The binder covered a largely helical face of a DUF59 domain-containing protein from a Candidatus Woesearchaeota archaeon. On this surface, exposed methionine, leucine and isoleucine side chains lay among acidic residues, bordered by loops and a short stretch of strand. All structures and binding outcomes described here came from prediction, and none was measured.

Target sequence: MISKKELIEIFEDVIDPEINIDIWTMGLIYDYKIEKDRVWIKMTFTTPTCPFGPELIEEIKSKVLNKGLEFCDIDITFEPPWKPSEDLKEMLGIVD

The starting binder, a nanobody (VHH) of 120 residues: QVQLQESGGGLVQAGGSLRLSCAASGRTDDITMMAWFRQTPGKEREFVAAIMLSRGTTLYADSVKGRLTISRGNAKNTVSLQMNVLKPDDTAVYYCAAFGRTVGNSNTYWGQGTQVTVSS

Structure prediction before any mutation:
Amino acid sequence: MISKKELIEIFEDVIDPEINIDIWTMGLIYDYKIEKDRVWIKMTFTTPTCPFGPELIEEIKSKVLNKGLEFCDIDITFEPPWKPSEDLKEMLGIVD
Amino acid sequence: QVQLQESGGGLVQAGGSLRLSCAASGRTDDITMMAWFRQTPGKEREFVAAIMLSRGTTLYADSVKGRLTISRGNAKNTVSLQMNVLKPDDTAVYYCAAFGRTVGNSNTYWGQGTQVTVSS
Repeated sequence: MISKKELIEIFEDVIDPEINIDIWTMGLIYDYKIEKDRVWIKMTFTTPTCPFGPELIEEIKSKVLNKGLEFCDIDITFEPPWKPSEDLKEMLGIVD
Repeated sequence: QVQLQESGGGLVQAGGSLRLSCAASGRTDDITMMAWFRQTPGKEREFVAAIMLSRGTTLYADSVKGRLTISRGNAKNTVSLQMNVLKPDDTAVYYCAAFGRTVGNSNTYWGQGTQVTVSS
């Protein structure tokens, strides 16, 4: 069984390659549930057309399964939409 | 609530150095990144540098690369900005910012600013 701290550390290691910031810092993880041999994750991307989406999903699954769990289920949602502050958008170069 | 306190500003001659510091206090558990911005009168505030607190990854504006260095301080939720080879164009009020993650969002907290004045 993975701990909450260990799971968050995995999220902090997963970097969005467009902006070089981890998915935890960016607020892309919406929810998660930890069970004995599995983790369920609800998350989003910065845009619905993120070209790196499949690669990010595979990286998260790989890191979770390497902790010895049997399953990692990832649900992608855009409800609610991801909405960073204007200051964060300027810093990251995100254009609406 | 999060409170930010900047220090280290002042007057310095061109070519000189200053070190700015900023400490975050209060409800800091969700603070994941800290940054410096600067503003001259009549202009919009501009980004200078940021650091992710857990990994130490840094971001810099192109205008300051190589001269300004952001780093984590010794105390938790403390950052500094080492400013070298200062130019009159670096004269500004420097603001510390902290970014707290929330689900689907981020919150920005600002300090009061510290004046840096570079004389020729």

Residues are numbered sequentially along each chain, without an antibody numbering scheme. Each candidate was built from and compared with the parent, the best design up to that point.

## Candidate 1: T57N

Thr57, in the binder's CDR2, only grazed the target's Asn20. With T57N introduced, predicted affinity held steady, and the parent was kept. Asparagine brushed the target's Ile15 and Asn20, suggesting a peripheral position where either small polar side chain would serve.

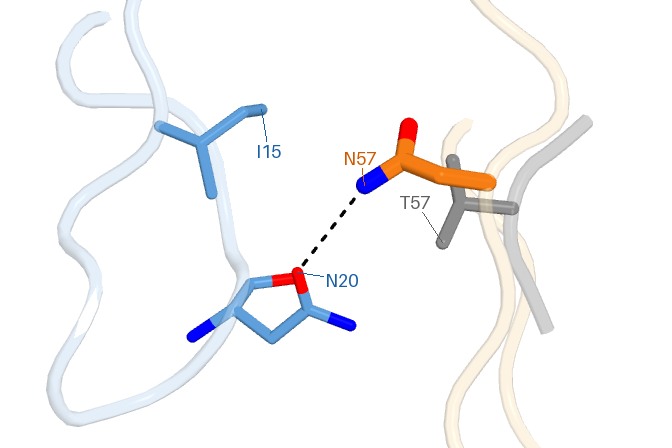
T57N beside the target's Ile15 and Asn20, with the old side chain in gray, the new one in orange and target residues in blue. Here and below, any dashes link polar atoms that lie close in one sampled model; the text counts only contacts that most of the models share.

## Candidate 2: R55I

Arg55 in CDR2 formed a salt bridge with the target's Asp13 and lay against its Ile15. Following R55I, modelled binding was severely impaired, and the substitution was dropped. No reliable bound arrangement emerged. Isoleucine offers a hydrophobic surface but neither the charge nor the reach of arginine, so the loss of the salt bridge was a likely cause.

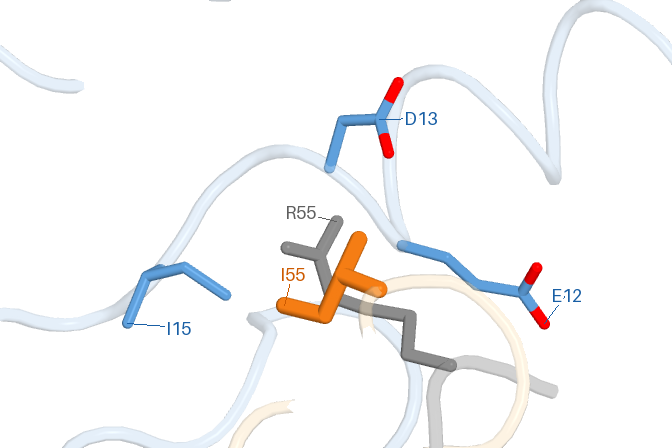
R55I with the target's Glu12, Asp13 and Ile15.

## Candidate 3: N107T

Asn107 in CDR3 had no lasting contact with the target. N107T gave a binder predicted to be on par with the parent, which stayed in place. Threonine did not engage the target either. Elsewhere, the binder's Phe47 gained contact with the target's Glu90, while the binder's Trp110 lost its hydrogen bond to the target's Asp87, with no evident net effect.

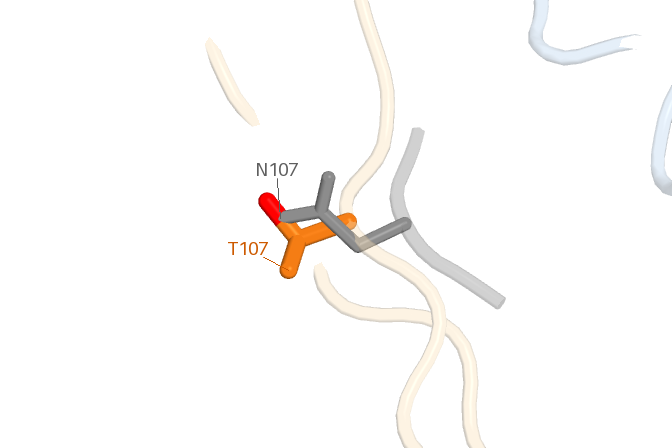
N107T, with no target residue near enough to be drawn.

## Candidate 4: S54A/L59D

In CDR2, Ser54 lightly touched the target's Glu12, and Leu59 rested against its Ile21. The S54A/L59D variant was predicted to be the weaker binder and was set aside. It could not be placed on the target with confidence. Putting a carboxylate beside a hydrophobic side chain was plausibly costly, but the loss of the serine hydroxyl could also have contributed.

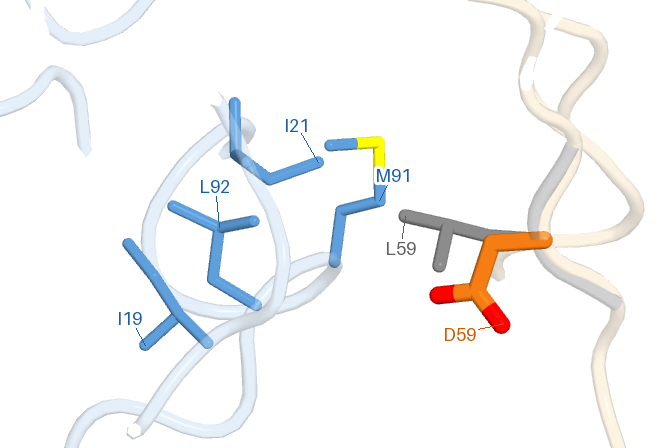
L59D with the target's Ile19, Ile21, Met91 and Leu92.

## Candidate 5: S54D/T108Y

Alongside Ser54, near the target's Glu12, this candidate changed Thr108 in CDR3, which hydrogen-bonded to the target's Ser85 and lay against its Asp87. Once S54D/T108Y was made, the modelled interaction was badly undermined, and the parent was retained. The complex had no dependable geometry. Aspartate may have been repelled by Glu12, or tyrosine may have been too large for the threonine's place; the pair did not distinguish these explanations.

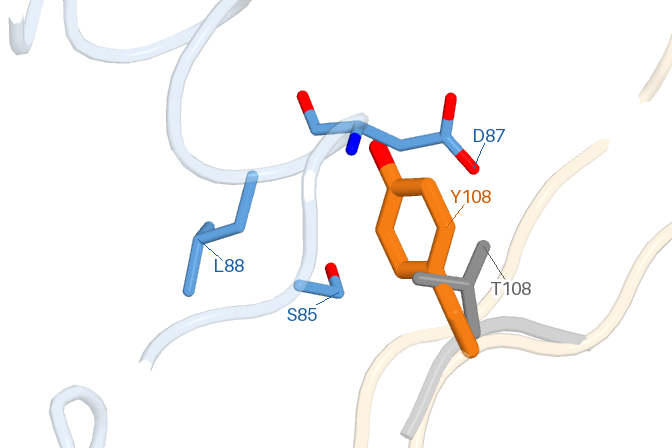
T108Y with the target's Ser85, Asp87 and Leu88, the variant laid onto the parent's pose.

## Candidate 6: F99M

Phe99 in CDR3 sat against the target's Asp87, Leu88 and Met91. The F99M variant showed essentially unchanged predicted binding and was not adopted. Methionine reached the same residues, and the binder's Ala35 and Phe37 gained contact with the target's Met91, although the binder's Thr108 and Trp110 lost hydrogen bonds. A long, flexible hydrophobic side chain could apparently stand in for the ring.

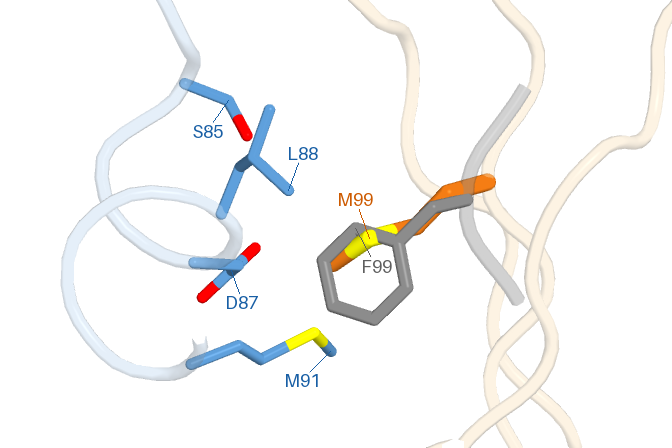
F99M with the target's Ser85, Asp87, Leu88 and Met91.

## Candidate 7: A50V

Ala50 in CDR2 just reached the target's Met91. With A50V introduced, computed affinity stayed about level, so the parent remained. Valine made fuller contact with Met91, but the binder's Leu59 left the target's Ile21, and the binder's Phe99 and Thr108 no longer pressed on the target's Asp87. The local gain may have been offset by these losses.

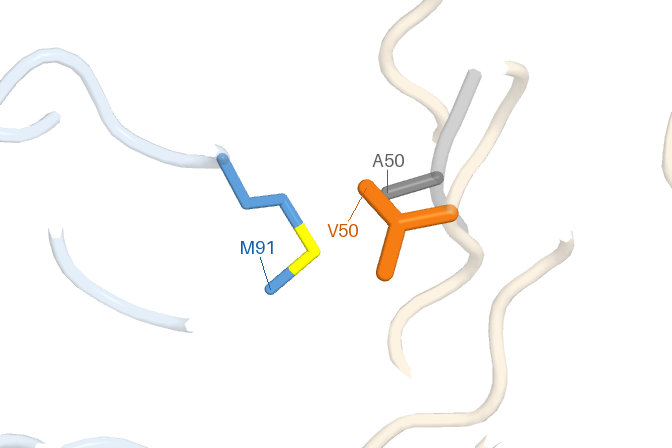
A50V with the target's Met91.

## Candidate 8: L59Y

Leu59, the CDR2 residue lying against the target's Ile21, was now changed alone. Following L59Y, the complex showed impaired predicted binding, and leucine was kept. The binder's placement became uncertain. Together with the candidate carrying aspartate here, this suggested a preference for a nonpolar side chain of moderate size.

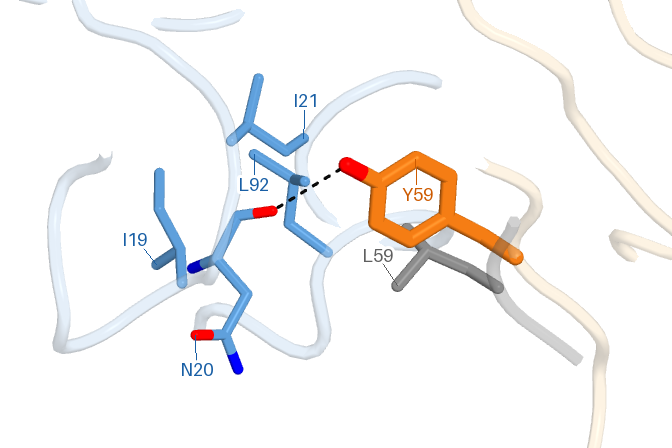
L59Y with the target's Ile19, Asn20, Ile21 and Leu92.

## Candidate 9: R55Y/L59I

In the parent's CDR2, Arg55 paired with the target's Asp13, and Leu59 contacted its Ile21. R55Y/L59I gave what was likely a far poorer binder, by prediction, and was discarded. No trustworthy pose was found. Removing arginine had been very damaging in R55I and could account for this result, so the effect of isoleucine at position 59 remained unknown.

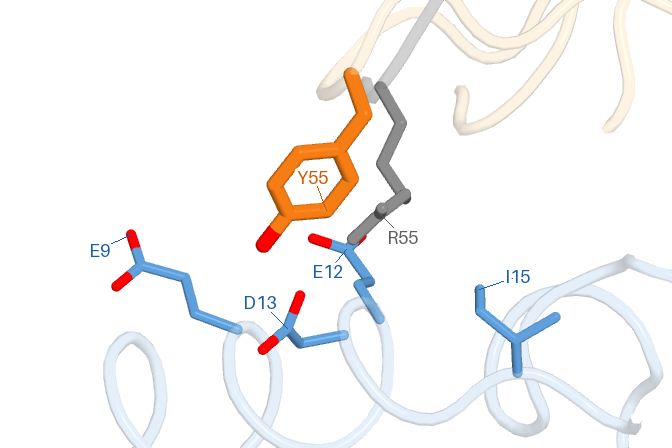
R55Y with the target's Glu9, Glu12, Asp13 and Ile15.

## Candidate 10: S106G

Ser106 in CDR3 made glancing contact with the target's Ser85 and Leu88. The S106G variant was predicted to be the stronger binder and became the parent. Glycine had no persistent contact of its own. The binder's framework residues Phe37 and Phe47 gained contact with the target's Asp87 and Glu90, respectively, while the binder's Gly104 and Thr108 gave up hydrogen bonds. Glycine permits backbone angles that serine disfavors, which may have let the loop relax and the framework approach.

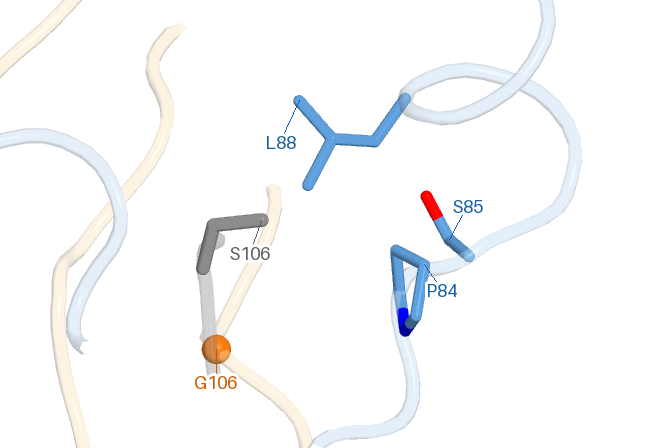
S106G with the target's Pro84, Ser85 and Leu88.

## Candidate 11: M33S/G104W

Met33 in CDR1 lay against the target's Thr25 and Met91, while Gly104 in CDR3 skimmed its Tyr30, Pro81, Trp82 and Lys83. Once M33S/G104W was made, the predicted interaction was greatly weakened, and neither substitution was kept. The bound arrangement was poorly defined. Serine removed hydrophobic surface from the middle of the interface, and tryptophan added bulk where there had been no side chain; either could have been responsible.

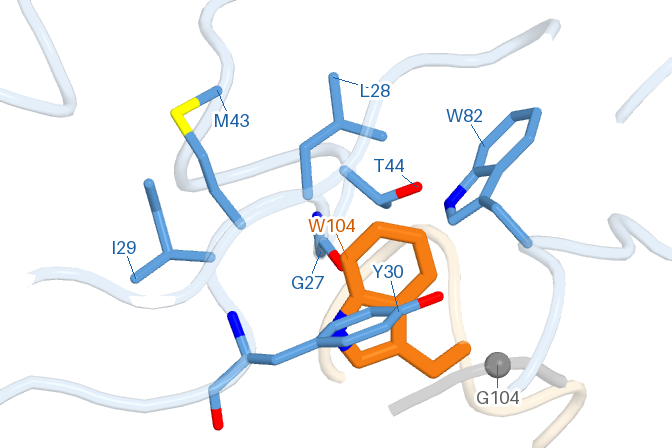
G104W with the target's Gly27, Leu28, Ile29, Tyr30, Met43, Thr44 and Trp82, the variant laid onto the parent's pose.

## Candidate 12: M52A

Met52 in CDR2 leaned on the target's Ile21. The M52A variant showed improved predicted binding and became the parent, carrying S106G with it. Alanine only brushed the target's Thr25, while the binder's Thr57 took up contact with Ile21. The smaller side chain probably allowed CDR2 to settle more comfortably, a reminder that an existing contact need not be the best use of the space.

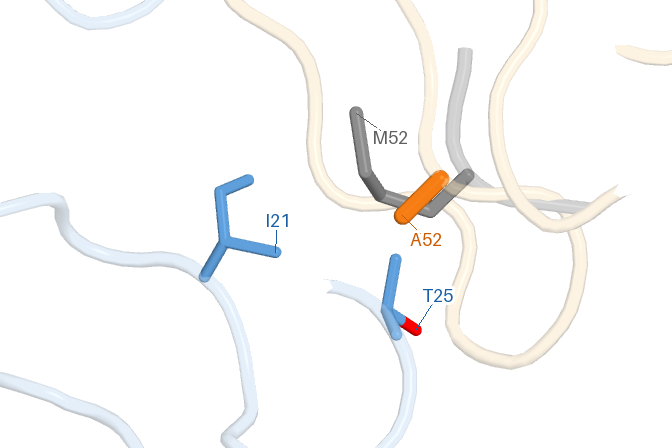
M52A with the target's Ile21 and Thr25.

## Candidate 13: G100S/N107T

Neither Gly100 nor Asn107, both in CDR3, was in regular contact with the target. With G100S/N107T introduced, predicted affinity rose sharply, and this candidate became the parent. Ser100 still made no lasting contact and Thr107 only grazed the target's Asp87, but the whole binder shifted. Its Thr32 now hydrogen-bonded to the side chain of the target's Thr25 instead of the backbone. Its Met33 moved from the target's Met91 to Leu92, and its Ala35 met Met91.

Direct contacts of the new residues did not explain the gain, which may have come from a change in loop shape. N107T alone had been neutral, but in an earlier parent, so the credit could not be given to G100S alone.

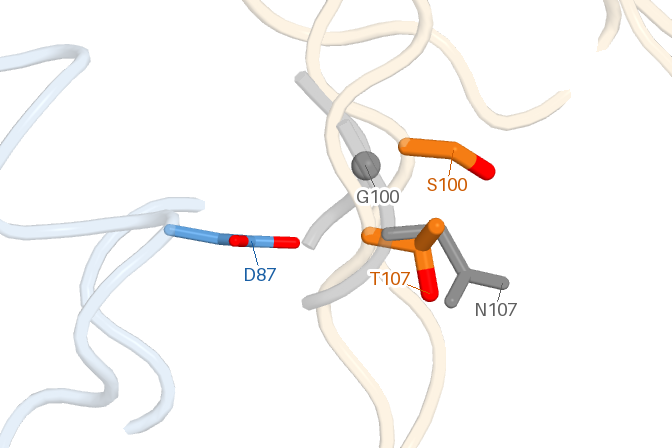
G100S/N107T with the target's Asp87, the previous binder laid onto the new pose.

## Candidate 14: F99V

In the shifted pose, the binder's Phe99 spanned the target's Thr25, Asp87, Leu88 and Met91. Following F99V, modelled binding was impaired, and the parent was retained. Of these residues valine reached only Met91, and the binder's Thr32 lost its hydrogen bond to Thr25. The short side chain probably could not fill the space that phenylalanine, and earlier methionine, had occupied.

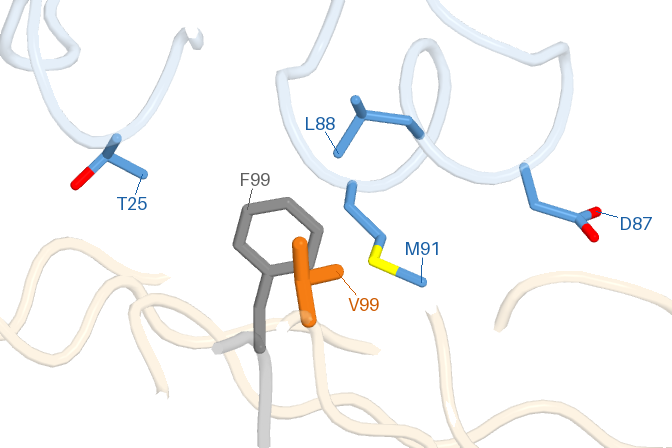
F99V with the target's Thr25, Asp87, Leu88 and Met91.

## Candidate 15: R55E/G106N

The binder's Arg55 now hydrogen-bonded to the backbone of the target's Asp13, in addition to its salt bridge and its contact with Ile15. Gly106 in CDR3 lightly touched the target's Ser85 and Asp87. R55E/G106N gave a binder predicted to be much poorer than the parent and was rejected. No convincing complex was obtained. Glutamate would face Asp13 with a like charge, consistent with the other losses at position 55, though asparagine may also have restricted the loop.

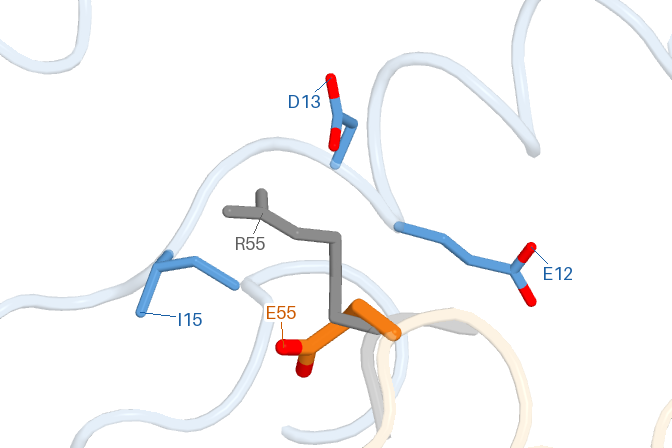
R55E with the target's Glu12, Asp13 and Ile15, the variant laid onto the parent's pose.

## Candidate 16: F99I

This substitution again replaced the binder's Phe99, which contacted the target's Thr25, Asp87, Leu88 and Met91. The F99I variant was predicted to be by far the weaker binder, and phenylalanine stayed. Isoleucine kept Leu88 and Met91, but the binder's Thr32 lost its hydrogen bond to Thr25, and its Phe47 left the target's Leu92 and Gly93. Like valine, isoleucine branches close to the backbone, a shape that seemed to suit this site poorly. The contacts did not explain why it fared worse than valine.

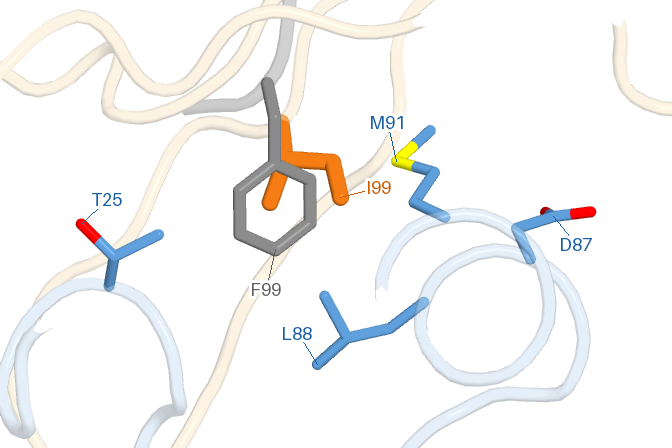
F99I with the target's Thr25, Asp87, Leu88 and Met91.

## Candidate 17: R101L

Arg101 in CDR3 lay along the target's Trp24 and Gly27 and hydrogen-bonded to the backbone of its Thr25. Once R101L was made, the computed interaction was severely undermined, and the substitution was not kept. Leucine contacted the target's Met26 instead, and the binder shifted, losing the contacts of its Met33 and Ala35 with the target's Leu92 and Met91. Arginine's length and hydrogen-bond donors, both lacking in leucine, had probably helped hold the pose.

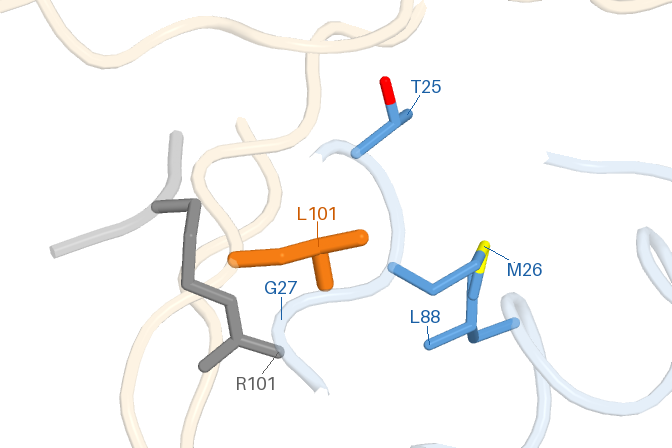
R101L with the target's Thr25, Met26, Gly27 and Leu88, the parent laid onto the new pose.

## What the predictions favored

The best design overall was candidate 13, carrying M52A/G100S/S106G/N107T. It had a confidently modelled interface and was predicted to bind far better than the starting nanobody.

Final sequence: QVQLQESGGGLVQAGGSLRLSCAASGRTDDITMMAWFRQTPGKEREFVAAIALSRGTTLYADSVKGRLTISRGNAKNTVSLQMNVLKPDDTAVYYCAAFSRTVGNGTTYWGQGTQVTVSS

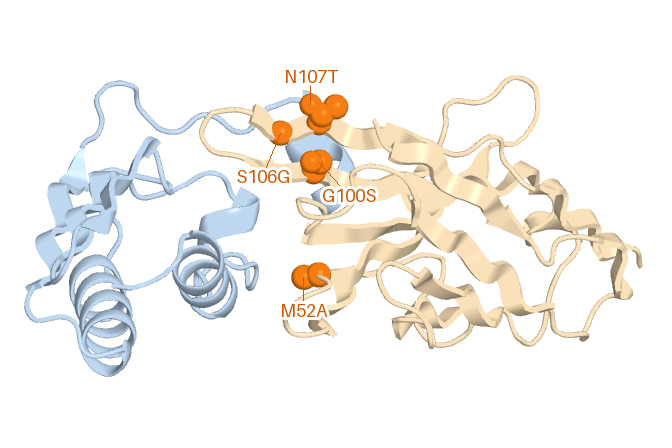
The final complex, with the target in pale blue, the binder in pale orange and side chains that differ from the start as orange spheres.

The predictions favored a hydrophobic center flanked by polar anchors. The target's Thr25, Leu88, Met91 and Leu92 were covered by the binder's Met33, Ala35, Phe47, Leu59 and Phe99. Position 99 did best with a large or long hydrophobic side chain, and position 59 with leucine. At the flanks, the binder's Arg55 paired with the target's Asp13, and its Arg101 engaged the target's Trp24 and Thr25 backbone. The hydrogen bond from the binder's Thr32 to the target's Thr25 and the salt bridge from the binder's Arg45 to the target's Glu90 were also present, though never tested directly.

The predicted gains came from residues with little direct contact in their new form: alanine at binder position 52, glycine at 106, and serine and threonine together at 100 and 107. The predictions argued against replacing Arg55 or Arg101, placing valine or isoleucine at 99, or placing tyrosine at 59. Acidic residues at 54 or 59, bulky rings at 104 or 108, and serine at 33 also called for caution, although each was tested only alongside another substitution.